# Designing a nanobody against a YceI-like protein

The target was a lipid/polyisoprenoid-binding YceI-like domain-containing protein from Pseudomonadota, possibly represented here by a single domain.

Target sequence: MAGFSGKWDMVTKSPMGAQSSTLDLQESGGSITGSTTSPMVGTLTLENGKASGRSATWTVKMTVPMPLTLDAQVTLDSDDTFAGTVKAGAFGSWPVTGKRAS

Starting nanobody (VHH): QVQLQESGGGLVQPGGSLRLSCAASGRTISDFAMSWFRQAPGKEREFVAVAGRSGDETFYADSVQGRFTVSRDDAKNTVYLQMNSLKPEDTAVYYCAIMLIIAAGVAFGYWGQGTQVTVSS

Structure prediction before any mutation:
């Protein structure tokens, strides 16, 4: 099934090299649930995930090392790729891409 | 490539103050949030403070809130940690790092060698 369900690799190119994180998403009835995992912060559960058409939004609340709310908005480029932005409150926003892992 | 060099550590009595500096080279810090961490003997490295790209966006660990102030001077490519009302539990090696916001959280990098702070009577 096309859509957001499944496992995804997100990659950000940075001055420190490629920064990777993973998503495990489940889309049902216009809702998105799941989790995201990164080396520094571990695994965090998504909140308020919603899908509409080929777009999705969700929130991740990080508490360690500091409280930070991350709001994602992405759109599928293909069945296996997406692009979008993540906003981190007062710390700004940046573009992100995802590629289906399996 | 970015290199970070911490300085300003030393021995201080409880209640005293120190100002740490973190000088960056290879790249300007104006594009990055800058953070401080510390590591006490036998403990994991822990977050202390972060300054966003604007000097107005700061955050502090509960244990240092109200006593420590992070600031930056982008013209000197340097970030500072003013540490007041120091306590023995502040004894640690202090490190600065670049903080990047990524899609699933944050990443820290370009750690320096650290500077020792010792608070002892």
């Amino acid at each position: 099934m096309a859509g957001f369900s499944g496992k995804w690799d997100m990659v950000t190119k940075s001055p420190m090299g490629a920064q990777s994180s993973t998503l495990d998403l489940q889309e049902s009835g216009g809702s998105i649930t799941g989790s995201t995992t990164s080396p520094m912060v571990g695994t965090l559960t998504l909140e308020n995930g919603k899908a509409s058409g080929r777009s999705a939004t969700w929130t991740v609340k990080m508490t360690v090392p500091m409280p930070l709310t991350l709001d994602a908005q992405v759109t599928l480029d293909s069945d296996d790729t997406f692009a979008g932005t993540v906003k981190a409150g007062a710390f700004g926003s940046w573009p992100v891409t995802g590629k289906r892992a399996s | 490539q970015v290199q970070l060099q911490e300085s300003g550590g030393g021995l201080v009595q409880p209640g005293g103050s120190l100002r740490l500096s973190c000088a960056a080279s290879g790249r300007t810090i104006s594009d990055f949030a800058m953070s401080w961490f510390r590591q006490a003997p036998g403990k994991e490295r822990e977050f202390v403070a972060v300054a966003g790209r604007s000097g107005d966006e700061t955050f502090y660990a509960d244990s240092v809130q109200g006593r420590f102030t992070v600031s930056r001077d982008d013209a000197k490519n340097t970030v500072y940690l003013q540490m007041n009302s120091l306590k023995p539990e502040d004894t640690a090696v202090y490190y600065c790092a670049i903080m990047l916001i990524i899609a699933a959280g944050v990443a820290f990098g370009y750690w320096g060698q650290g500077t020792q702070v010792t608070v002892s009577s």

The site combined largely nonpolar strand residues, including Met10, Met62, Phe91 and Trp94, with loops bearing Pro15, Met16, Met40, Pro65 and Met66. The nanobody met it with its three binding loops (CDR1, CDR2 and CDR3) and part of its framework. Numbering ran sequentially along each chain, following no antibody scheme.

All structures and binding outcomes were computed in silico, not measured. Each design was made by mutating the template, meaning the best nanobody so far.

Design 1 put methionine in place of Ile101, a CDR3 residue that lay against the target's Ala88, Phe91 and Trp94. Predicted affinity fell, and the template was kept. No reliable pose emerged, so the new contacts were unknown. A compact, branched side chain may have suited this hydrophobic patch better than a long, flexible one.

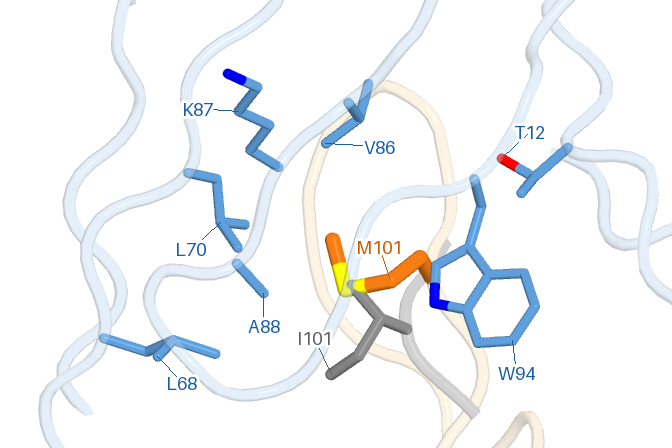
Methionine (orange) in place of Ile101 (gray), with target residues including Ala88 and Trp94 in blue. Here and below, any dashes link polar atoms that lie close in one sampled model; some don't hold up in repeat predictions, and the text doesn't count them.

Design 2 had leucine in place of Val106, which touched the target's Met62 from CDR3. It was predicted to bind more weakly and was set aside. The nanobody could not be placed with confidence. Since leucine is also nonpolar, its extra length or different branching was a plausible cause.

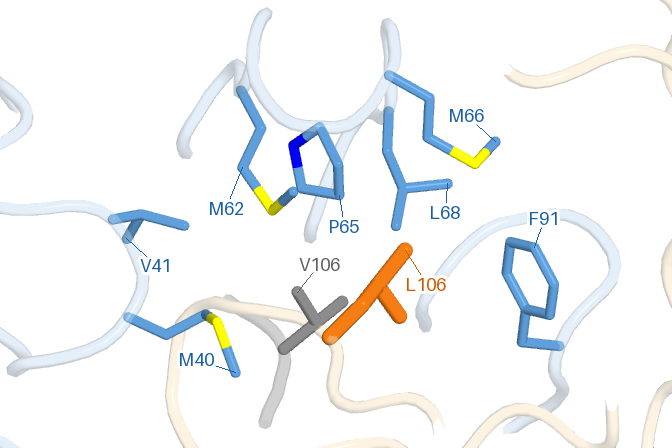
Leucine in place of Val106, near the target's Met62, Met66 and Leu68.

Design 3 carried tyrosine in place of Phe59, whose ring extended from CDR2 onto the target's Met66 and Pro67. Predicted affinity was essentially unchanged, so the template stayed. Tyrosine kept both contacts, while the binder's Ile98 reached target Met16 and its Ala104 reached target Ser38. The added hydroxyl seemed tolerated without being useful.

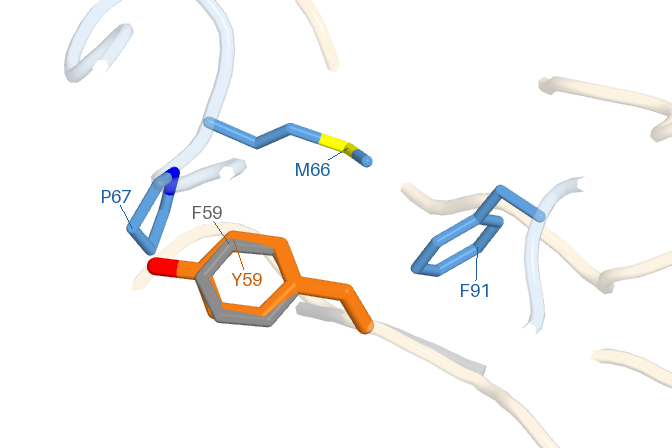
Tyrosine in place of Phe59, beside the target's Met66, Pro67 and Phe91.

Design 4 combined isoleucine in place of Phe32 in CDR1 with serine in place of Asp56 in CDR2. The phenylalanine had rested on the target's Pro15, and the aspartate had no steady partner. The pair outperformed the template in silico and was carried forward. Ile32 touched both Pro15 and Met16 of the target, and Ser56 grazed its Ala90. The binder's Arg27 gained a hydrogen bond to the target's Pro15 backbone as its Tyr110 lost one, and its Ile101 gave up some packing. A better fit around the Pro15 loop may have helped, but neither mutation was tested alone.

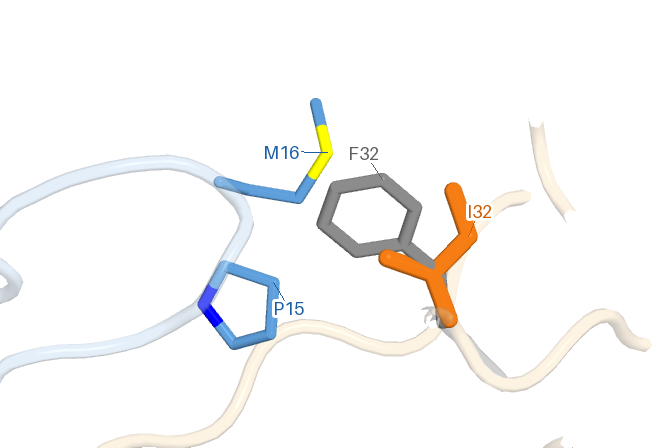
Isoleucine in place of Phe32, with the target's Pro15 and Met16.

Design 5 introduced aspartate in place of Gly109, a CDR3 residue with no lasting target contact. Predicted affinity rose, and this became the template. Asp109 lay against the target's Met40. That contact offered no obvious role for the charge, though a side chain here may have added packing or restrained a flexible backbone.

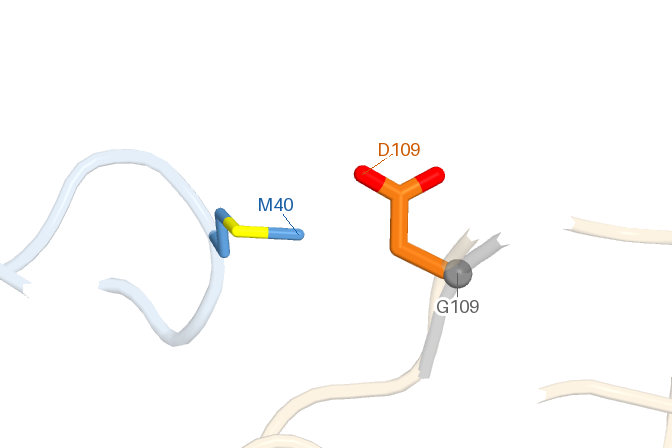
Aspartate in place of Gly109, next to the target's Met40.

Design 6 put threonine in place of Val106, which by then touched the target's Met62 and Leu68. It was predicted to bind far more weakly and was dropped, with no dependable pose to inspect. Threonine nearly matches valine in shape but trades a methyl for a hydroxyl, which was probably costly to bury among nonpolar neighbors.

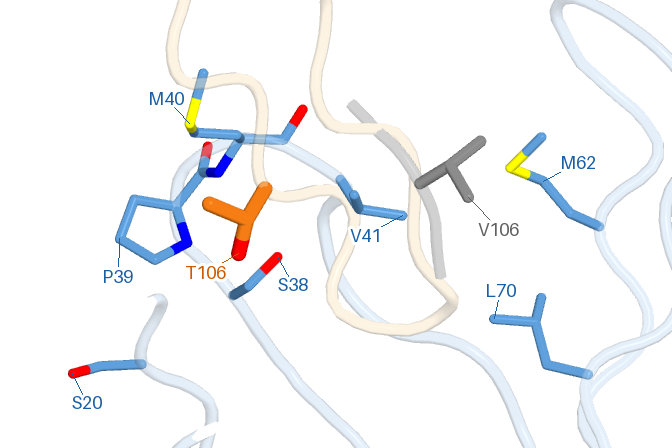
Threonine in place of Val106, overlaid on the template's pose near the target's Met40, Val41 and Met62.

Design 7 had phenylalanine in place of Leu100, a CDR3 residue contacting the target's Met16 and Met40. Predicted affinity fell steeply, and the template stood. The ring met the target's Ser14, Met16 and Gln19 but not Met40. The binder's Asp109 also lost Met40, and its Val106 lost target Leu68, suggesting that the bulkier residue disturbed how CDR3 sat.

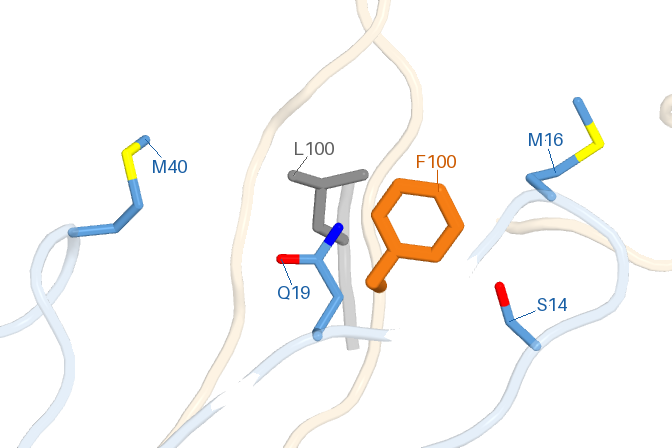
Phenylalanine in place of Leu100, among the target's Ser14, Met16, Gln19 and Met40.

Design 8 carried leucine in place of Ile101, then resting on the target's Ala88 and Trp94. It underperformed badly in silico and was discarded. Its binding geometry was uncertain. Leucine and isoleucine are isomers, so this result, together with methionine's, pointed to a need for isoleucine's shape, branched close to the backbone.

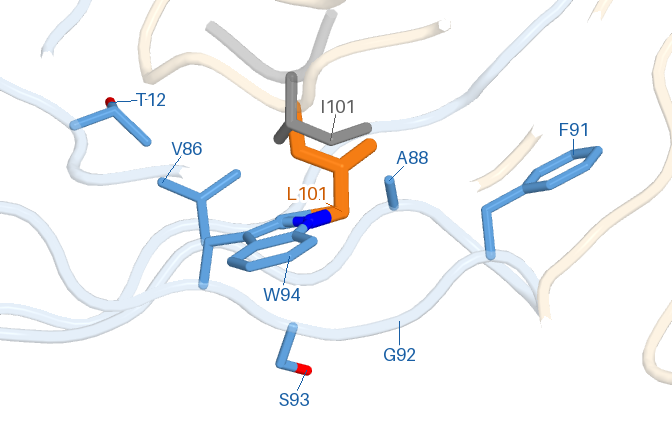
Leucine in place of Ile101, near the target's Val86, Ala88 and Trp94.

Design 9 made four CDR3 mutations: tyrosine in place of Leu100, glycine in place of Ala103, alanine in place of Val106 and tyrosine in place of Phe108. On the target, the leucine had touched Met16 and Met40, the alanine Met10, the valine Met62 and Leu68, and the phenylalanine Pro65. The set was predicted to weaken binding greatly and was not kept. Tyr100 exchanged target Met40 for Ser14 and Gln19, as phenylalanine had. Gly103 retained a backbone hydrogen bond to target Thr12 but lost Met10, Ala106 lost Leu68, and Tyr108 stayed on Pro65. Reduced nonpolar packing was a likely cause, though no single mutation could be blamed.

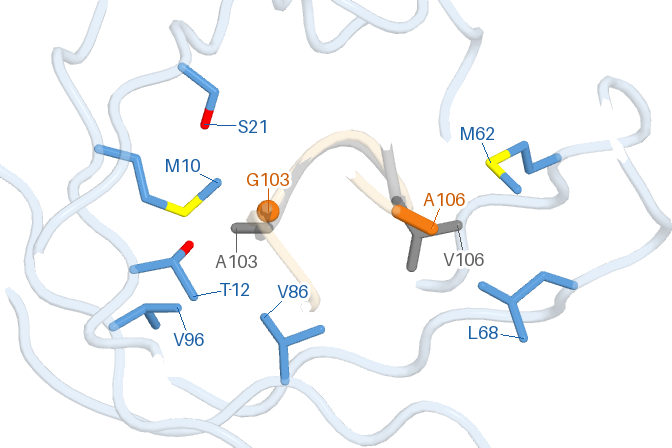
Glycine in place of Ala103 and alanine in place of Val106, with the target's Met10, Thr12, Met62 and Leu68.

Design 10 paired phenylalanine in place of Ile98 with methionine in place of Gly105, both in CDR3. The isoleucine had contacted the target's Met16, and the glycine had brushed its Val41 and Leu70. Predicted affinity fell sharply, leaving the template unchanged. No trustworthy pose was found, but either larger side chain could have crowded the loop.

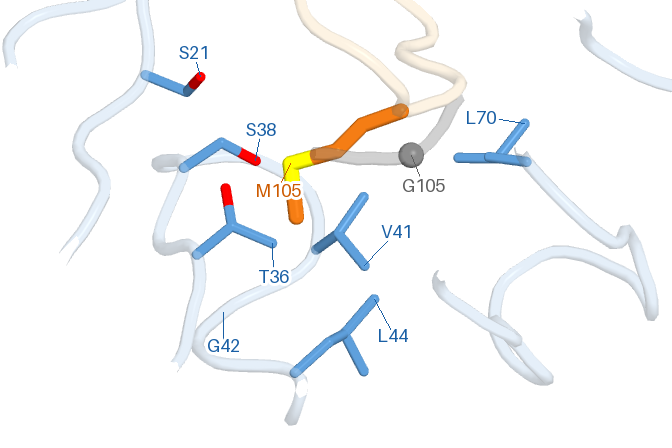
Methionine in place of Gly105, near the target's Val41, Leu44 and Leu70.

Design 11 introduced methionine in place of Asp109, which sat against the target's Met40. It was predicted to bind much more weakly, so aspartate remained. The pose was too uncertain to explain why. A nonpolar neighbor evidently did not guarantee that a nonpolar replacement would suit.

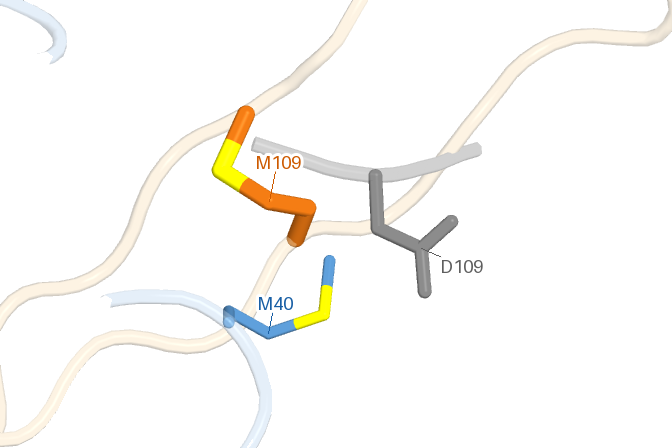
Methionine in place of Asp109, beside the target's Met40.

Design 12 had serine in place of Gly105 and tyrosine in place of Val106. The glycine had skimmed the target's Val41 and Leu70, and the valine had leaned on its Met62 and Leu68. The pair underperformed by a wide margin in silico and was dropped. No clear pose emerged. Both mutations added bulk and polarity where there was probably little room for either.

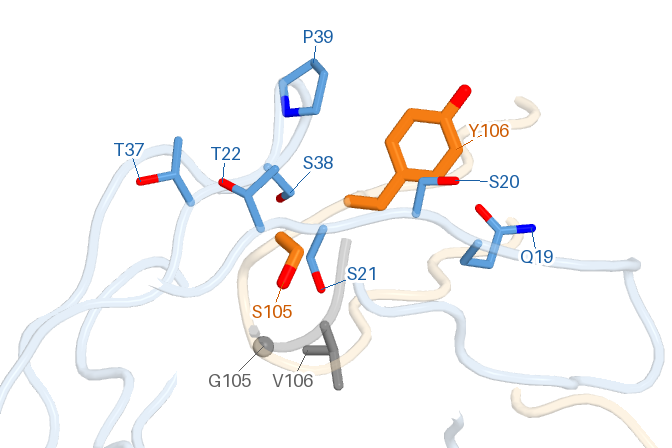
Serine in place of Gly105 and tyrosine in place of Val106, overlaid on the template's pose near the target's Gln19, Ser21 and Ser38.

Design 13 combined glycine in place of Glu57 and isoleucine in place of Phe59 in CDR2 with leucine in place of Ala107 and proline in place of Tyr110 in CDR3. On the target, the glutamate had touched Ala90 and Phe91, the phenylalanine Met66 and Pro67, the alanine Met40, and the tyrosine Met16. The design was predicted to bind more tightly and became the template. Gly57 only grazed the glutamate's former partners, Ile59 moved to target Phe91, Leu107 kept Met40, and Pro110 had no steady contact. Elsewhere the binder's Ile102 gained target Thr12, while several contacts lapsed, including that of its Asp109 with Met40. Removing a charge beside Phe91 or stiffening CDR3 might have helped, but the contributions could not be separated.

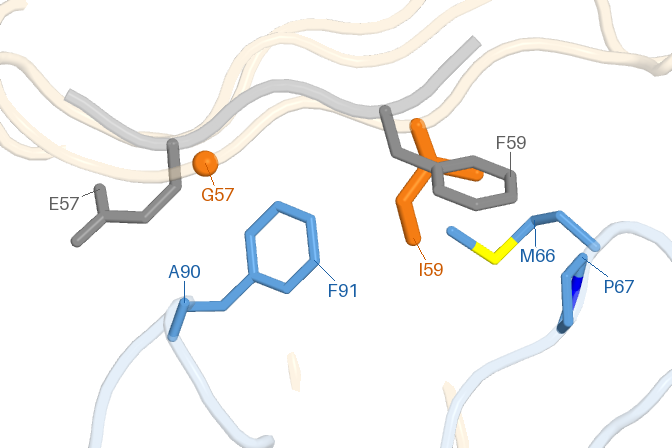
Glycine in place of Glu57 and isoleucine in place of Phe59, with the target's Met66, Pro67, Ala90 and Phe91.

Design 14 put tyrosine in place of Ile32, which contacted the target's Pro15 and Met16. The mutation was predicted to strengthen binding and was carried forward. Tyr32 touched only Pro15, and the pose shifted. The binder's Val2, Ala33 and Phe37 gained the target's Pro15, Trp94 and Met40, respectively, while its Arg27 lost the hydrogen bond to Pro15. The benefit may have come from this reseating. It also suggested that an aromatic ring had not itself been the drawback of the original Phe32.

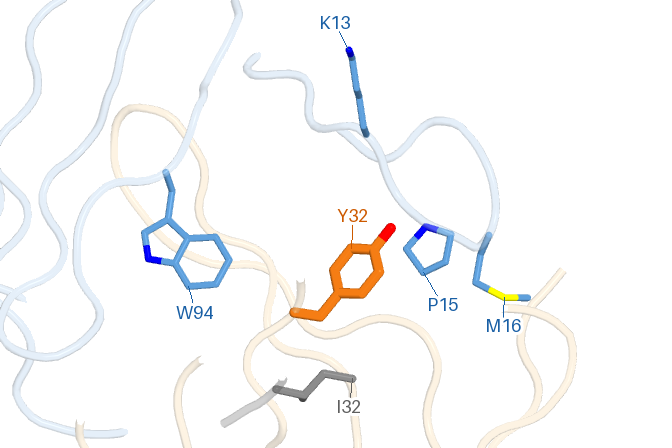
Tyrosine in place of Ile32, with the target's Pro15, Met16 and Trp94.

Design 15 carried leucine in place of Ile59, tryptophan in place of Ile102, methionine in place of Gly105 and threonine in place of Asp109. In CDR2, Ile59 had touched the target's Met66 and Phe91. In CDR3, Ile102 had met target Met10 and Thr12, Gly105 had brushed target Leu44, Met62 and Leu70, and Asp109 had contacted target Met16 and hydrogen-bonded to Gln19. Predicted affinity fell heavily, and the template was retained. Without a credible pose the cause was unclear, although crowding at position 105 would have been consistent with designs 10 and 12.

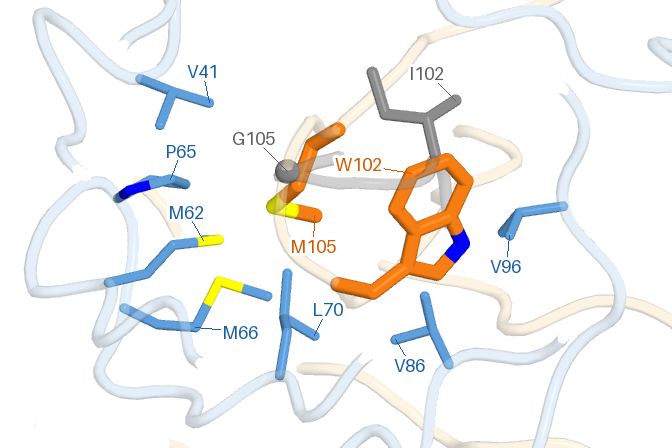
Tryptophan in place of Ile102 and methionine in place of Gly105, overlaid on the template's pose near the target's Met62, Leu70 and Val86.

Design 16 introduced leucine in place of Gly52, a CDR2 residue in glancing contact with the target's Phe91. It was predicted to bind far more weakly and was set aside. Leu52 pressed against Phe91, but the binder's Ser56 lost that residue, its Arg53 lost a hydrogen bond to the Phe91 backbone, and its Ala33 left target Trp94. The new side chain seemingly made its contact by displacing its neighbors.

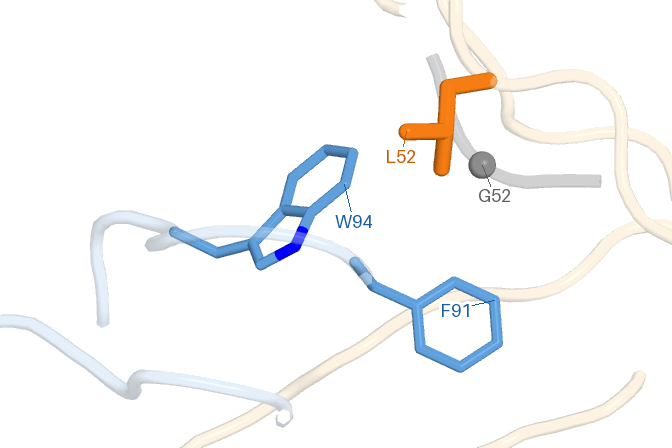
Leucine in place of Gly52, beside the target's Phe91 and Trp94.

Design 17 had proline in place of Asp109, which touched the target's Met16 and hydrogen-bonded to its Gln19. It underperformed severely in silico and was not kept. Pro109 held only Met16. Despite some new packing elsewhere, the binder's Phe37 lost target Met40, its Phe47 lost target Pro65, and its Arg53 lost the bond to target Phe91. Proline could not replace aspartate's hydrogen bond and may also have distorted the loop.

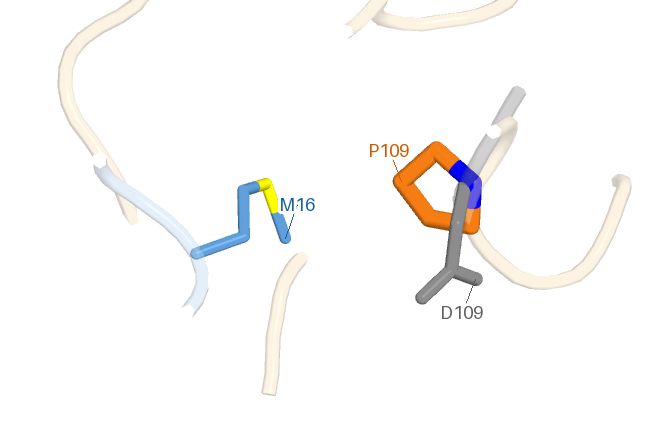
Proline in place of Asp109 near the target's Met16, with the template overlaid on the new pose.

The best overall was design 14, predicted to bind far more tightly than the starting nanobody, with a confidently modelled interface. Its accumulated mutations were Tyr32, Ser56, Gly57, Ile59, Leu107, Asp109 and Pro110.

Final nanobody: QVQLQESGGGLVQPGGSLRLSCAASGRTISDYAMSWFRQAPGKEREFVAVAGRSGSGTIYADSVQGRFTVSRDDAKNTVYLQMNSLKPEDTAVYYCAIMLIIAAGVLFDPWGQGTQVTVSS

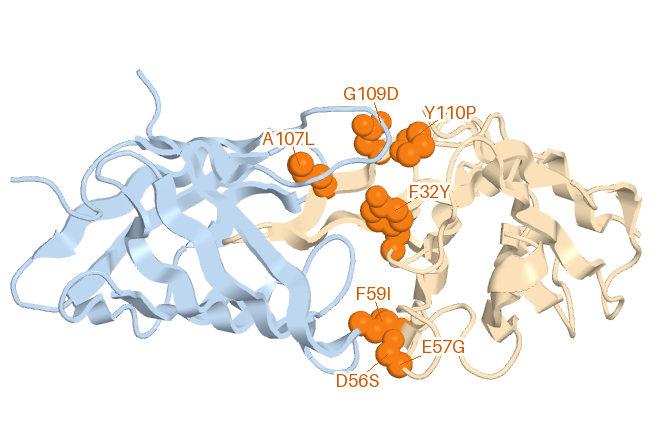
The final complex, with the target pale blue, the binder pale orange and side chains that differ from the start as orange spheres.

The predictions favored a closely fitted, nonpolar CDR3 against the target's strands. The clearest preferences were for beta-branched hydrophobic side chains: Ile101 on the target's Val86, Ala88 and Trp94, and Val106 on its Met62. Leucine was preferred to an aromatic ring at binder position 100, while Ile102, Ala103 and Ala104 covered target Met10. Binder position 109 favored aspartate, which ultimately hydrogen-bonded to target Gln19.

Around this core, the favored binder set Tyr32 on target Pro15, and Phe37, Phe47 and Phe108 around target Pro65. Its CDR2 kept glycine at 52, with Arg53 bonding to the backbone of target Phe91 and Ser93. The predictions argued against reshaping binder residues 101 or 106, adding polarity at 106, adding bulk at 52 or 100, and placing methionine or proline at 109. Enlarging Gly105 also looked unfavorable, although it was only tried alongside other mutations.